# Designing a minibinder for a glyoxalase-like protein

The target is a bacterial glyoxalase-like domain-containing protein.

Target sequence: MASAIHSSRDVIIRTDAWAEAVGFYGTVLGLPVTHRSETLVGFETGSFCLYVEKGPEHGPVFDFLVANVQAEKHRLVAAGCVVIEENAAIPHCYLRDPYGVVFNLGKVPAAC

Starting minibinder: VDEALERYREEGGSFSPEEFEFLKRRLRRMLRRFGLESDFESFARYANPEIMDEFLKDLRDNIEKLERNEDLFRRFLAYWIREARRAQ

Predicted starting complex, target first:
Amino acid sequence: MASAIHSSRDVIIRTDAWAEAVGFYGTVLGLPVTHRSETLVGFETGSFCLYVEKGPEHGPVFDFLVANVQAEKHRLVAAGCVVIEENAAIPHCYLRDPYGVVFNLGKVPAAC
Amino acid sequence: VDEALERYREEGGSFSPEEFEFLKRRLRRMLRRFGLESDFESFARYANPEIMDEFLKDLRDNIEKLERNEDLFRRFLAYWIREARRAQ
């Protein structure tokens, strides 16, 4: 019997309108910036961290943690999920479920 | 870049001296070429030794792909920044 999946505190979006989005979350919504760099801006929302990345529009992506990413990928595809983004150089695997939700399969930290 | 990596090495990194110097030179070159030194400094500030070790292992394993693809390297750094912050 597989262990229950749980989430990290991360939610990720990606957008080509990055500067505008960062301004929206930081100024219009008033969320505190917790990280700012060339690839990524992070905002604290209270219950989750919202990360805004540069790139083709994508998200929101919830972050689910699993013991074995490949095994869970195969199981979830068999259950109706579709892989929408995967790259061997980056340990992430984005799926869309049959209900339109996008999430990442991330590996639980090995050290506790 | 060099200070963060040398501190990791002093704390008992798992790489041979030759392999570590190879990775350090390649990483520094990529960061300069793509303008991402500040992103790495942020990562290094967040990372614990375990996270830095994992980062370097993944960098080693994918270094040719990352050097040839700026967009991939940007996404690689963004991923590791998030991992380092999550582990805090």

All structures and binding effects here are model predictions, and experiments might show something different.

## Helices 4 and 5 at the target's Ala89 loop

The first candidate swapped the binder's arginine 68 to asparagine and phenylalanine 76 to methionine, a pair predicted to be beneficial. Position 68 made no lasting contact either way, and Met76 only grazed the target's Ala89 and Ile90, as the phenylalanine had. The gain may have been indirect: the binder's Leu66 now rested against Ala89, and its Trp80 against the target's Pro91. This became the baseline.

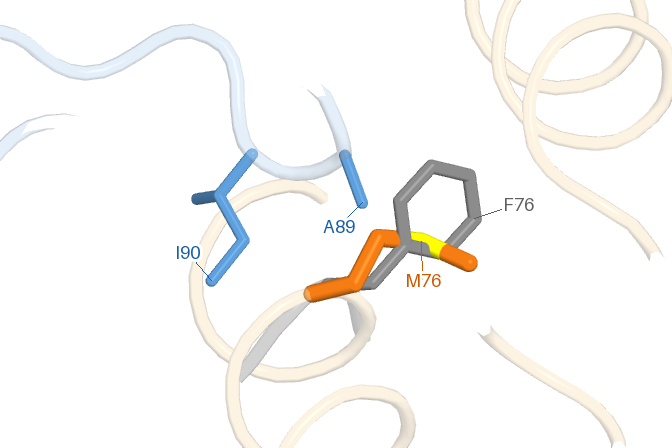
Phenylalanine 76 to methionine is shown near Ala89 and Ile90, with the old side chain gray, the new one orange and target residues blue. Dashes in these pictures mark polar contacts in a single prediction; the text counts only contacts that most of the models share.

## Helix 3 and its neighbors across the interface

Changing aspartate 39 to phenylalanine and arginine 86 to lysine made the binder far less likely to bind, by the model, which could not place it reliably. Asp39 had hydrogen-bonded to the target's Ser37 and Thr39 and the backbone of Glu38 and Thr39, something a phenyl ring cannot do. Arg86 had formed a salt bridge with the target's Asp63.

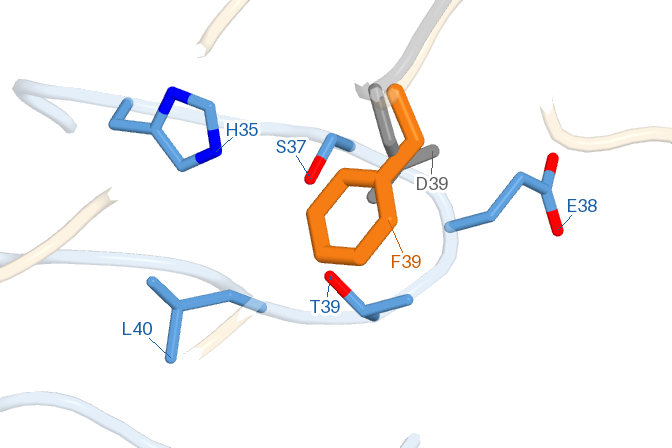
Aspartate 39 to phenylalanine is laid onto the earlier pose beside the target's Ser37, Glu38 and Thr39.

Serine 42 to threonine with asparagine 62 to tyrosine was predicted to be strongly deleterious, and the binding position became uncertain. Ser42 had only brushed the target's His35, while Asn62 had leaned on its Ala89. Both replacements were bulkier, so crowding was one possible cause.

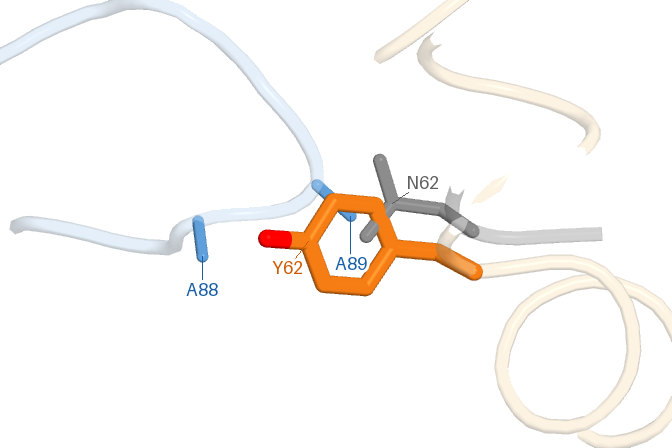
Asparagine 62 to tyrosine is shown near the target's Ala88 and Ala89.

Another candidate combined leucine 36 to phenylalanine, asparagine 62 to leucine, leucine 72 to alanine and alanine 78 to valine. By the model, binding was much less likely, and no dependable complex emerged. All the original residues had touched the target: Leu36 at Glu38 and Thr39, Asn62 at Ala89, Leu72 at Ala89 and Ile90, and Ala78 at Leu40. No single swap could be blamed.

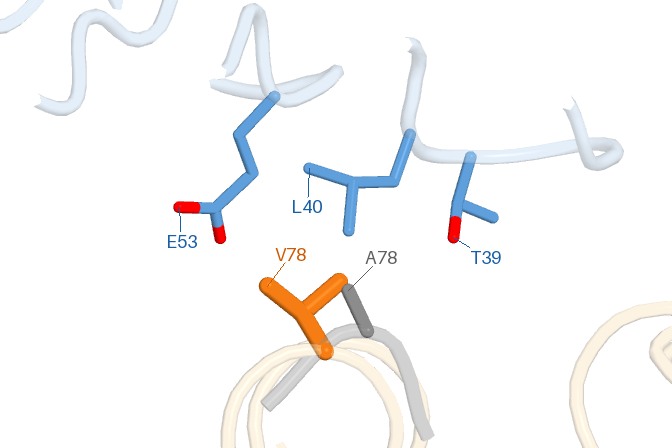
Alanine 78 to valine is shown beside the target's Thr39, Leu40 and Glu53.

## The loop from Ala88 to His92 and the nearby strands

Aspartate 58 to asparagine plus tyrosine 79 to tryptophan was predicted to be beneficial. Where Asp58 had only skimmed the target's loop, Asn58 hydrogen-bonded to the Ala89 backbone, plausibly because an amide can donate a hydrogen where a carboxylate cannot. Trp79 still covered the target's Ile90, Pro91 and His92, but lacked tyrosine's bond to the Pro91 backbone. The binder's Arg82 also traded its salt bridge with the target's Glu53 for bridges with Asp10 and Asp63. Both swaps entered the baseline.

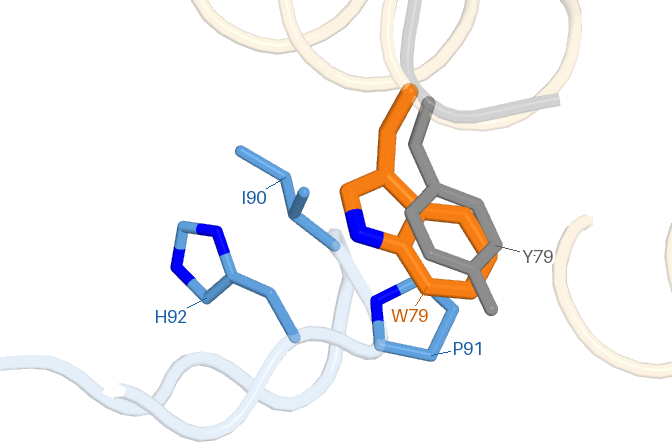
Tyrosine 79 to tryptophan is shown against the target's Ile90, Pro91 and His92.

With asparagine 62 to leucine and isoleucine 81 to leucine, the model found binding far less likely. Leu62 still touched the target's Ala89 but could not make the hydrogen bond Asn62 had by then formed with the Ala88 backbone. The binder's Leu66 also slipped off Ala89. Leu81 kept isoleucine's contacts with the target's His35 and Leu40, so the visible damage lay at the loop.

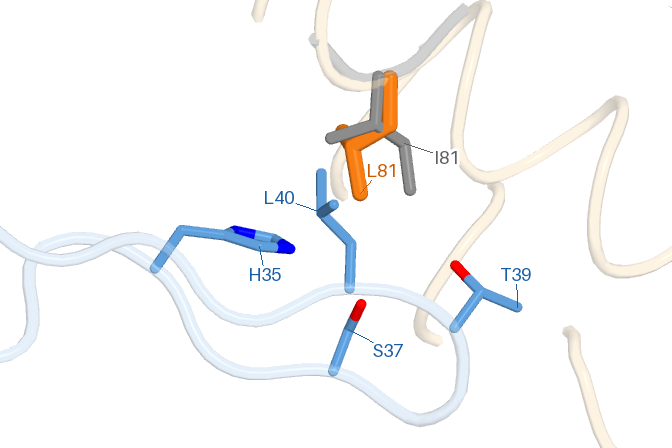
Isoleucine 81 to leucine is shown beside the target's His35 and Leu40.

Tyrosine 46 to phenylalanine, methionine 76 to isoleucine, arginine 82 to methionine and arginine 86 to tyrosine were together predicted to be highly deleterious. The model settled on no clear arrangement. The swaps removed the hydroxyl of Tyr46, which had bonded to the target's His35, and the charges that paired Arg82 with the target's Asp10 and both arginines with its Asp63. Those losses probably outweighed any change at the lightly engaged position 76.

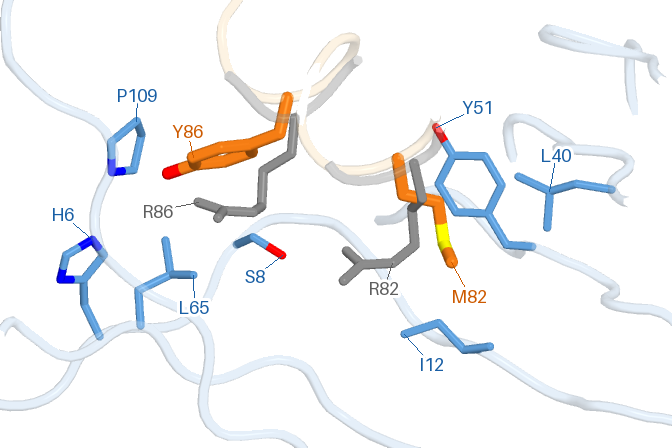
Arginine 82 to methionine and arginine 86 to tyrosine are shown near the target's Ser8, Ile12, Tyr51 and Leu65.

## The target's His35 to Leu40 stretch

Swapping serine 42 to glutamate and alanine 78 to serine left the binder much less likely to bind, by the model. Glu42 pressed against the target's His35, while the binder's Tyr46 lost its hold on that residue, perhaps displaced. Ser78 kept alanine's contacts with the target's Thr39 and Leu40, but set a polar hydroxyl beside the greasy leucine.

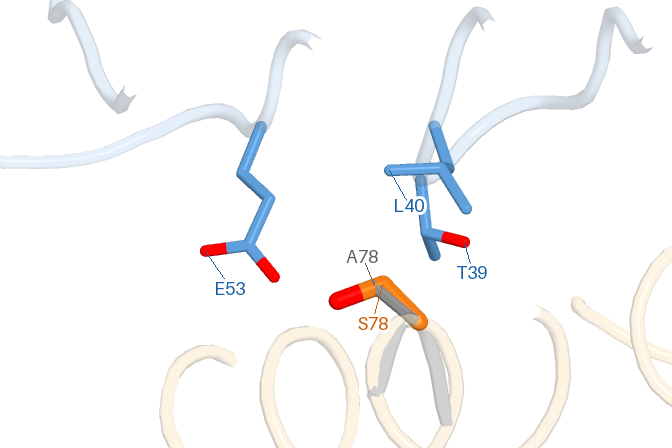
Alanine 78 to serine is shown near the target's Thr39, Leu40 and Glu53.

A strongly deleterious effect was predicted for aspartate 39 to histidine with tryptophan 79 to serine. His39 kept a hydrogen bond to the target's Thr39 but lost those to Ser37 and the backbone. Little Ser79 reached only the target's Pro91, leaving Ile90 and His92 without the ring that had covered them. Separate parts of the interface thus thinned at once.

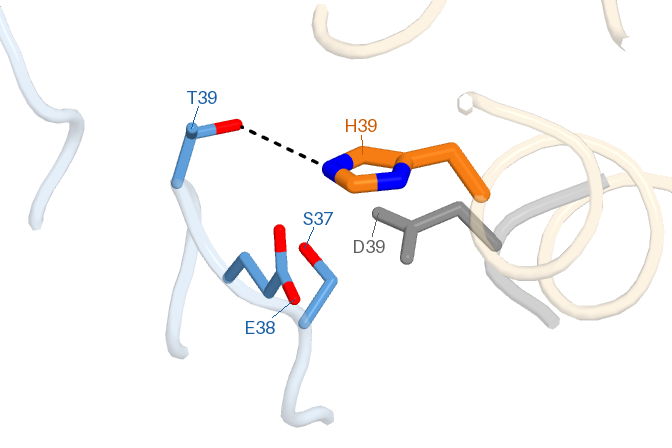
Aspartate 39 to histidine is shown beside the target's Ser37, Glu38 and Thr39.

Aspartate 39 to arginine, paired with lysine 65 to glutamine, also made binding far less likely in the model. Arg39 gained a salt bridge to the target's Glu38 but gave up aspartate's hydrogen bonds, and the binder's Tyr46 left the target's His35. Position 65 stayed marginal. A short hydrogen-bond acceptor seemed to suit position 39 better than a long, positive side chain.

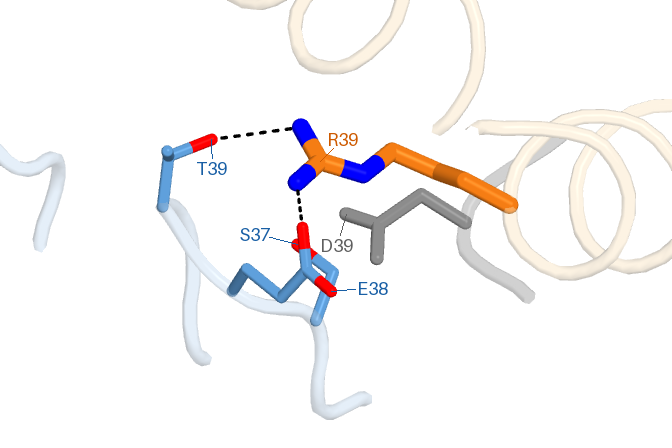
Aspartate 39 to arginine is shown beside the target's Ser37, Glu38 and Thr39.

## Helix 5 along the target's sheet

Leucine 72 to tyrosine and isoleucine 81 to phenylalanine were jointly predicted to be very deleterious. Tyr72 found a hydrogen bond to the target's Asn87 but left Ala89, and Phe81 added the target's Tyr51 to its neighbors. Meanwhile the binder's Tyr46 lost the target's His35, suggesting that the larger rings had disturbed the fit.

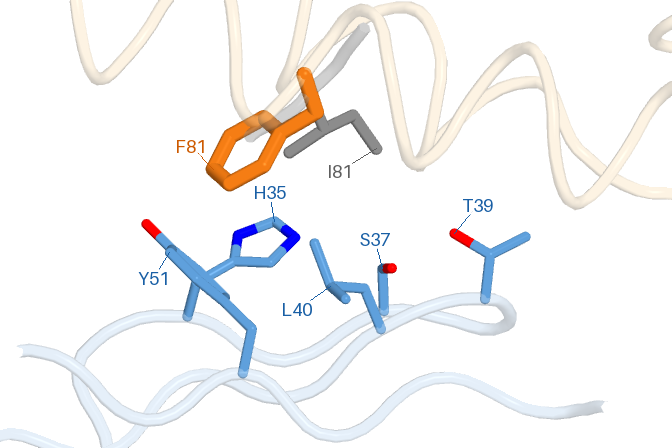
Isoleucine 81 to phenylalanine is shown among the target's His35, Leu40 and Tyr51.

The next candidate carried serine 42 to glutamate, asparagine 58 to aspartate, alanine 78 to serine and tryptophan 79 to serine. It was far less likely to bind, by the model. Asp58 lost the bond to the target's Ala89 backbone, Ser79 touched only Pro91, and Glu42 again met the target's His35 as the binder's Tyr46 let go. A new hydrogen bond from Ser78 to the target's Glu53 apparently could not compensate.

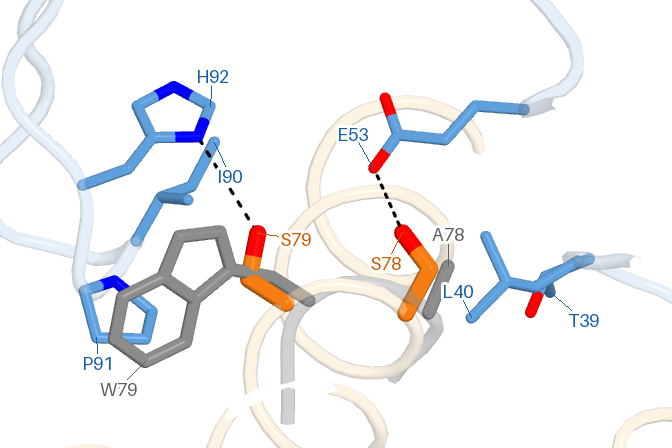
Tryptophan 79 to serine and alanine 78 to serine are shown with the target's Leu40, Glu53, Ile90 and Pro91.

The prediction was heavily deleterious for leucine 36 to histidine, tyrosine 46 to phenylalanine, alanine 78 to glutamate and isoleucine 81 to valine. His36 and Phe46 both disengaged, and the shorter Val81 no longer reached the target's Leu40. Glu78 hydrogen-bonded to the target's Thr39 but sat near its Glu53, where the negative charges would be expected to repel.

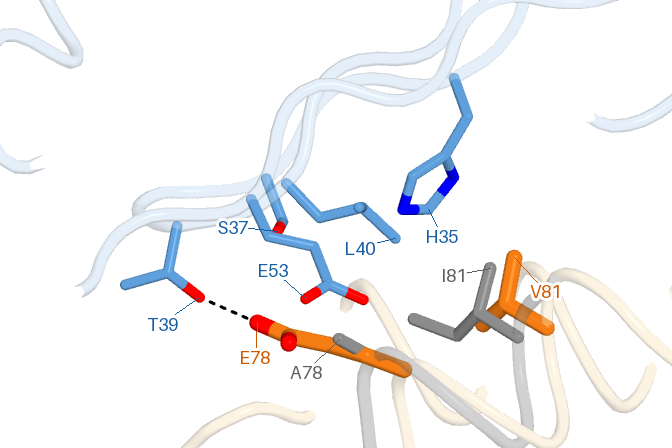
Alanine 78 to glutamate and isoleucine 81 to valine are shown near the target's His35, Thr39, Leu40 and Glu53.

Leucine 66 to lysine with alanine 78 to phenylalanine sharply lowered the modelled likelihood of binding. Phe78 touched more of the target, adding Ile12, Tyr51 and Glu53, but Lys66 abandoned the target's Ala89. The binder's Leu72 also lost the target's Ile90, and its Arg85 no longer lay against Tyr51. The ring may have gained its contacts at its neighbors' expense.

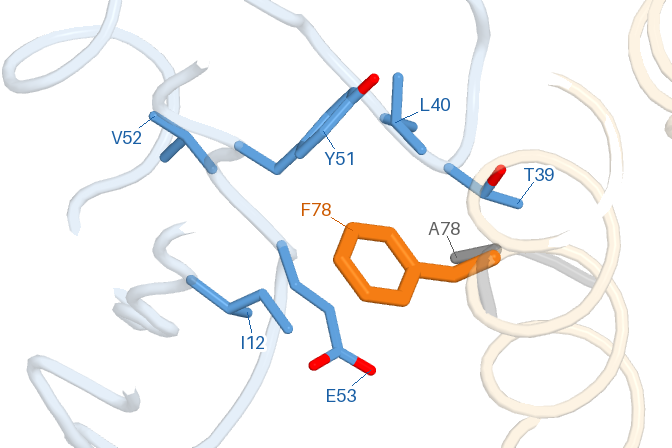
Alanine 78 to phenylalanine is shown among the target's Ile12, Thr39, Leu40, Tyr51 and Glu53.

## Charged side chains on helix 5

Arginine 7 to glutamate, arginine 74 to serine, tryptophan 79 to tyrosine and glutamate 83 to arginine were predicted to be beneficial as a set. Ser74 removed a positive charge from beside the target's Lys54, plausibly easing repulsion. Tyr79 kept the aromatic contacts and restored the hydrogen bond to the target's Pro91 backbone. The binder's Arg82 returned from the target's Asp10 and Asp63 to Glu53, while positions 7 and 83 formed no persistent contacts. All four swaps joined the baseline, their separate contributions unresolved.

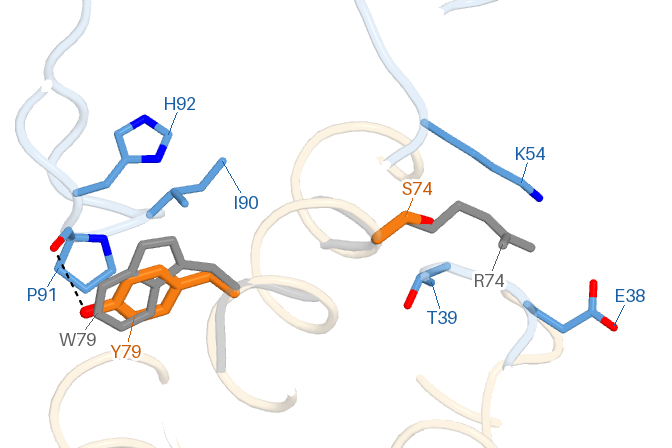
Tryptophan 79 to tyrosine and arginine 74 to serine are shown with the target's Thr39, Lys54, Ile90, Pro91 and His92.

Serine 74 to asparagine, arginine 82 to glutamate, arginine 85 to proline and arginine 86 to histidine made binding far less likely, by the model, with no trustworthy placement. Arg82 and Arg86 had paired with the target's Glu53 and Asp63, and Arg85 had hydrogen-bonded to its Thr34 and Tyr51. Glu82 would reverse a charge facing acidic residues, and proline tends to break helices. Position 74 had hardly been involved.

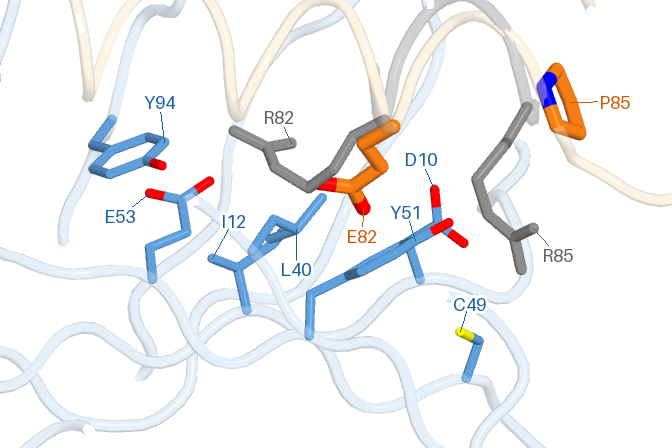
Arginine 82 to glutamate and arginine 85 to proline are laid onto the earlier pose near the target's Asp10, Ile12, Tyr51 and Glu53.

Tyrosine 46 to leucine, arginine 75 to glutamine, tryptophan 80 to arginine and arginine 85 to glutamine were predicted to be deleterious. Leu46 lost the target's His35, and Arg80 only skimmed Pro91, where tryptophan had rested. Gln75 escaped the target's positive Arg14 but forfeited a salt bridge to its Glu85. Gln85 kept hydrogen bonds to the target's Thr34 backbone and Tyr51, which may have limited the damage. The baseline stood.

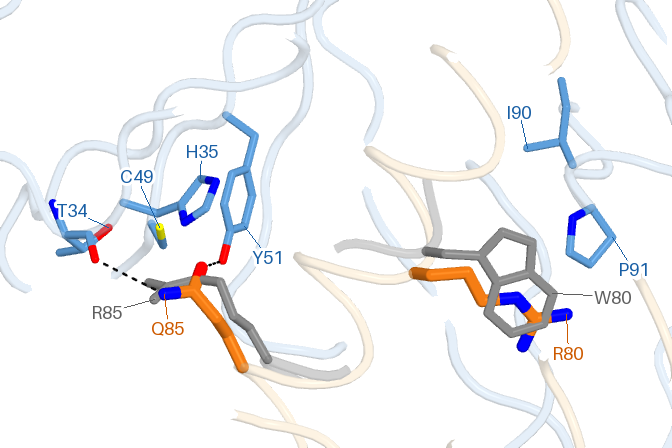
Arginine 85 to glutamine and tryptophan 80 to arginine are shown with the target's Thr34, His35, Tyr51, Ile90 and Pro91.

## What this target wants from a binder

The best design was the baseline carrying Glu7, Asn58, Asn68, Ser74, Met76 and Arg83, with position 79 back at tyrosine. The model placed it confidently and found it far more likely to bind than the starting design.

Final minibinder: VDEALEEYREEGGSFSPEEFEFLKRRLRRMLRRFGLESDFESFARYANPEIMDEFLKNLRDNIEKLENNEDLFSRMLAYWIRRARRAQ

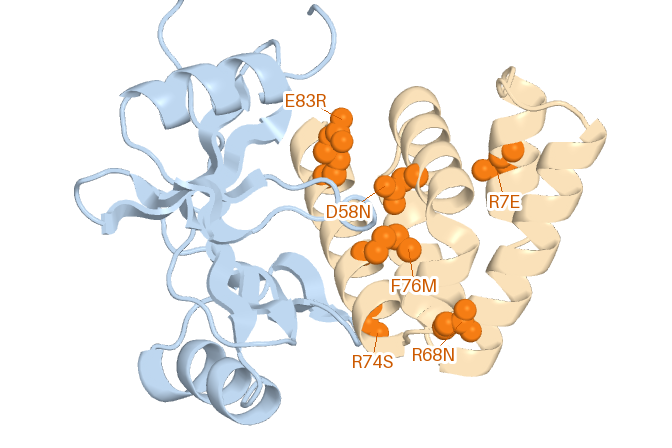
The final complex is shown with the target pale blue, the binder pale orange and side chains changed from the start as orange spheres.

Every candidate changed several residues, so preferences at single positions remain inferences.

At the target's Ala88 to His92 loop, the predictions favored backbone-bonding amides at binder positions 58 and 62, leucines at 66 and 72, tryptophan at 80, and tyrosine or tryptophan at 79. Along the target's His35 to Leu40 stretch, they favored the binder's Asp39 as a compact hydrogen-bond acceptor and Tyr46 as a partner for His35, supported by nonpolar Leu36, Ala78 and Ile81.

Across the sheet, they favored arginines at binder positions 82 and 86 facing the target's Glu53 and Asp63, and at 85 for bonding to Thr34 and Tyr51. A small, neutral residue at binder position 74 seemed to suit the target's nearby Lys54.

The predictions argued against replacing the binder's Asp39, stripping its helix 5 arginines at 82 and 86, shrinking position 79, enlarging 42 or 78, or dislodging Tyr46. New contacts repeatedly failed to make up for the loss of established ones.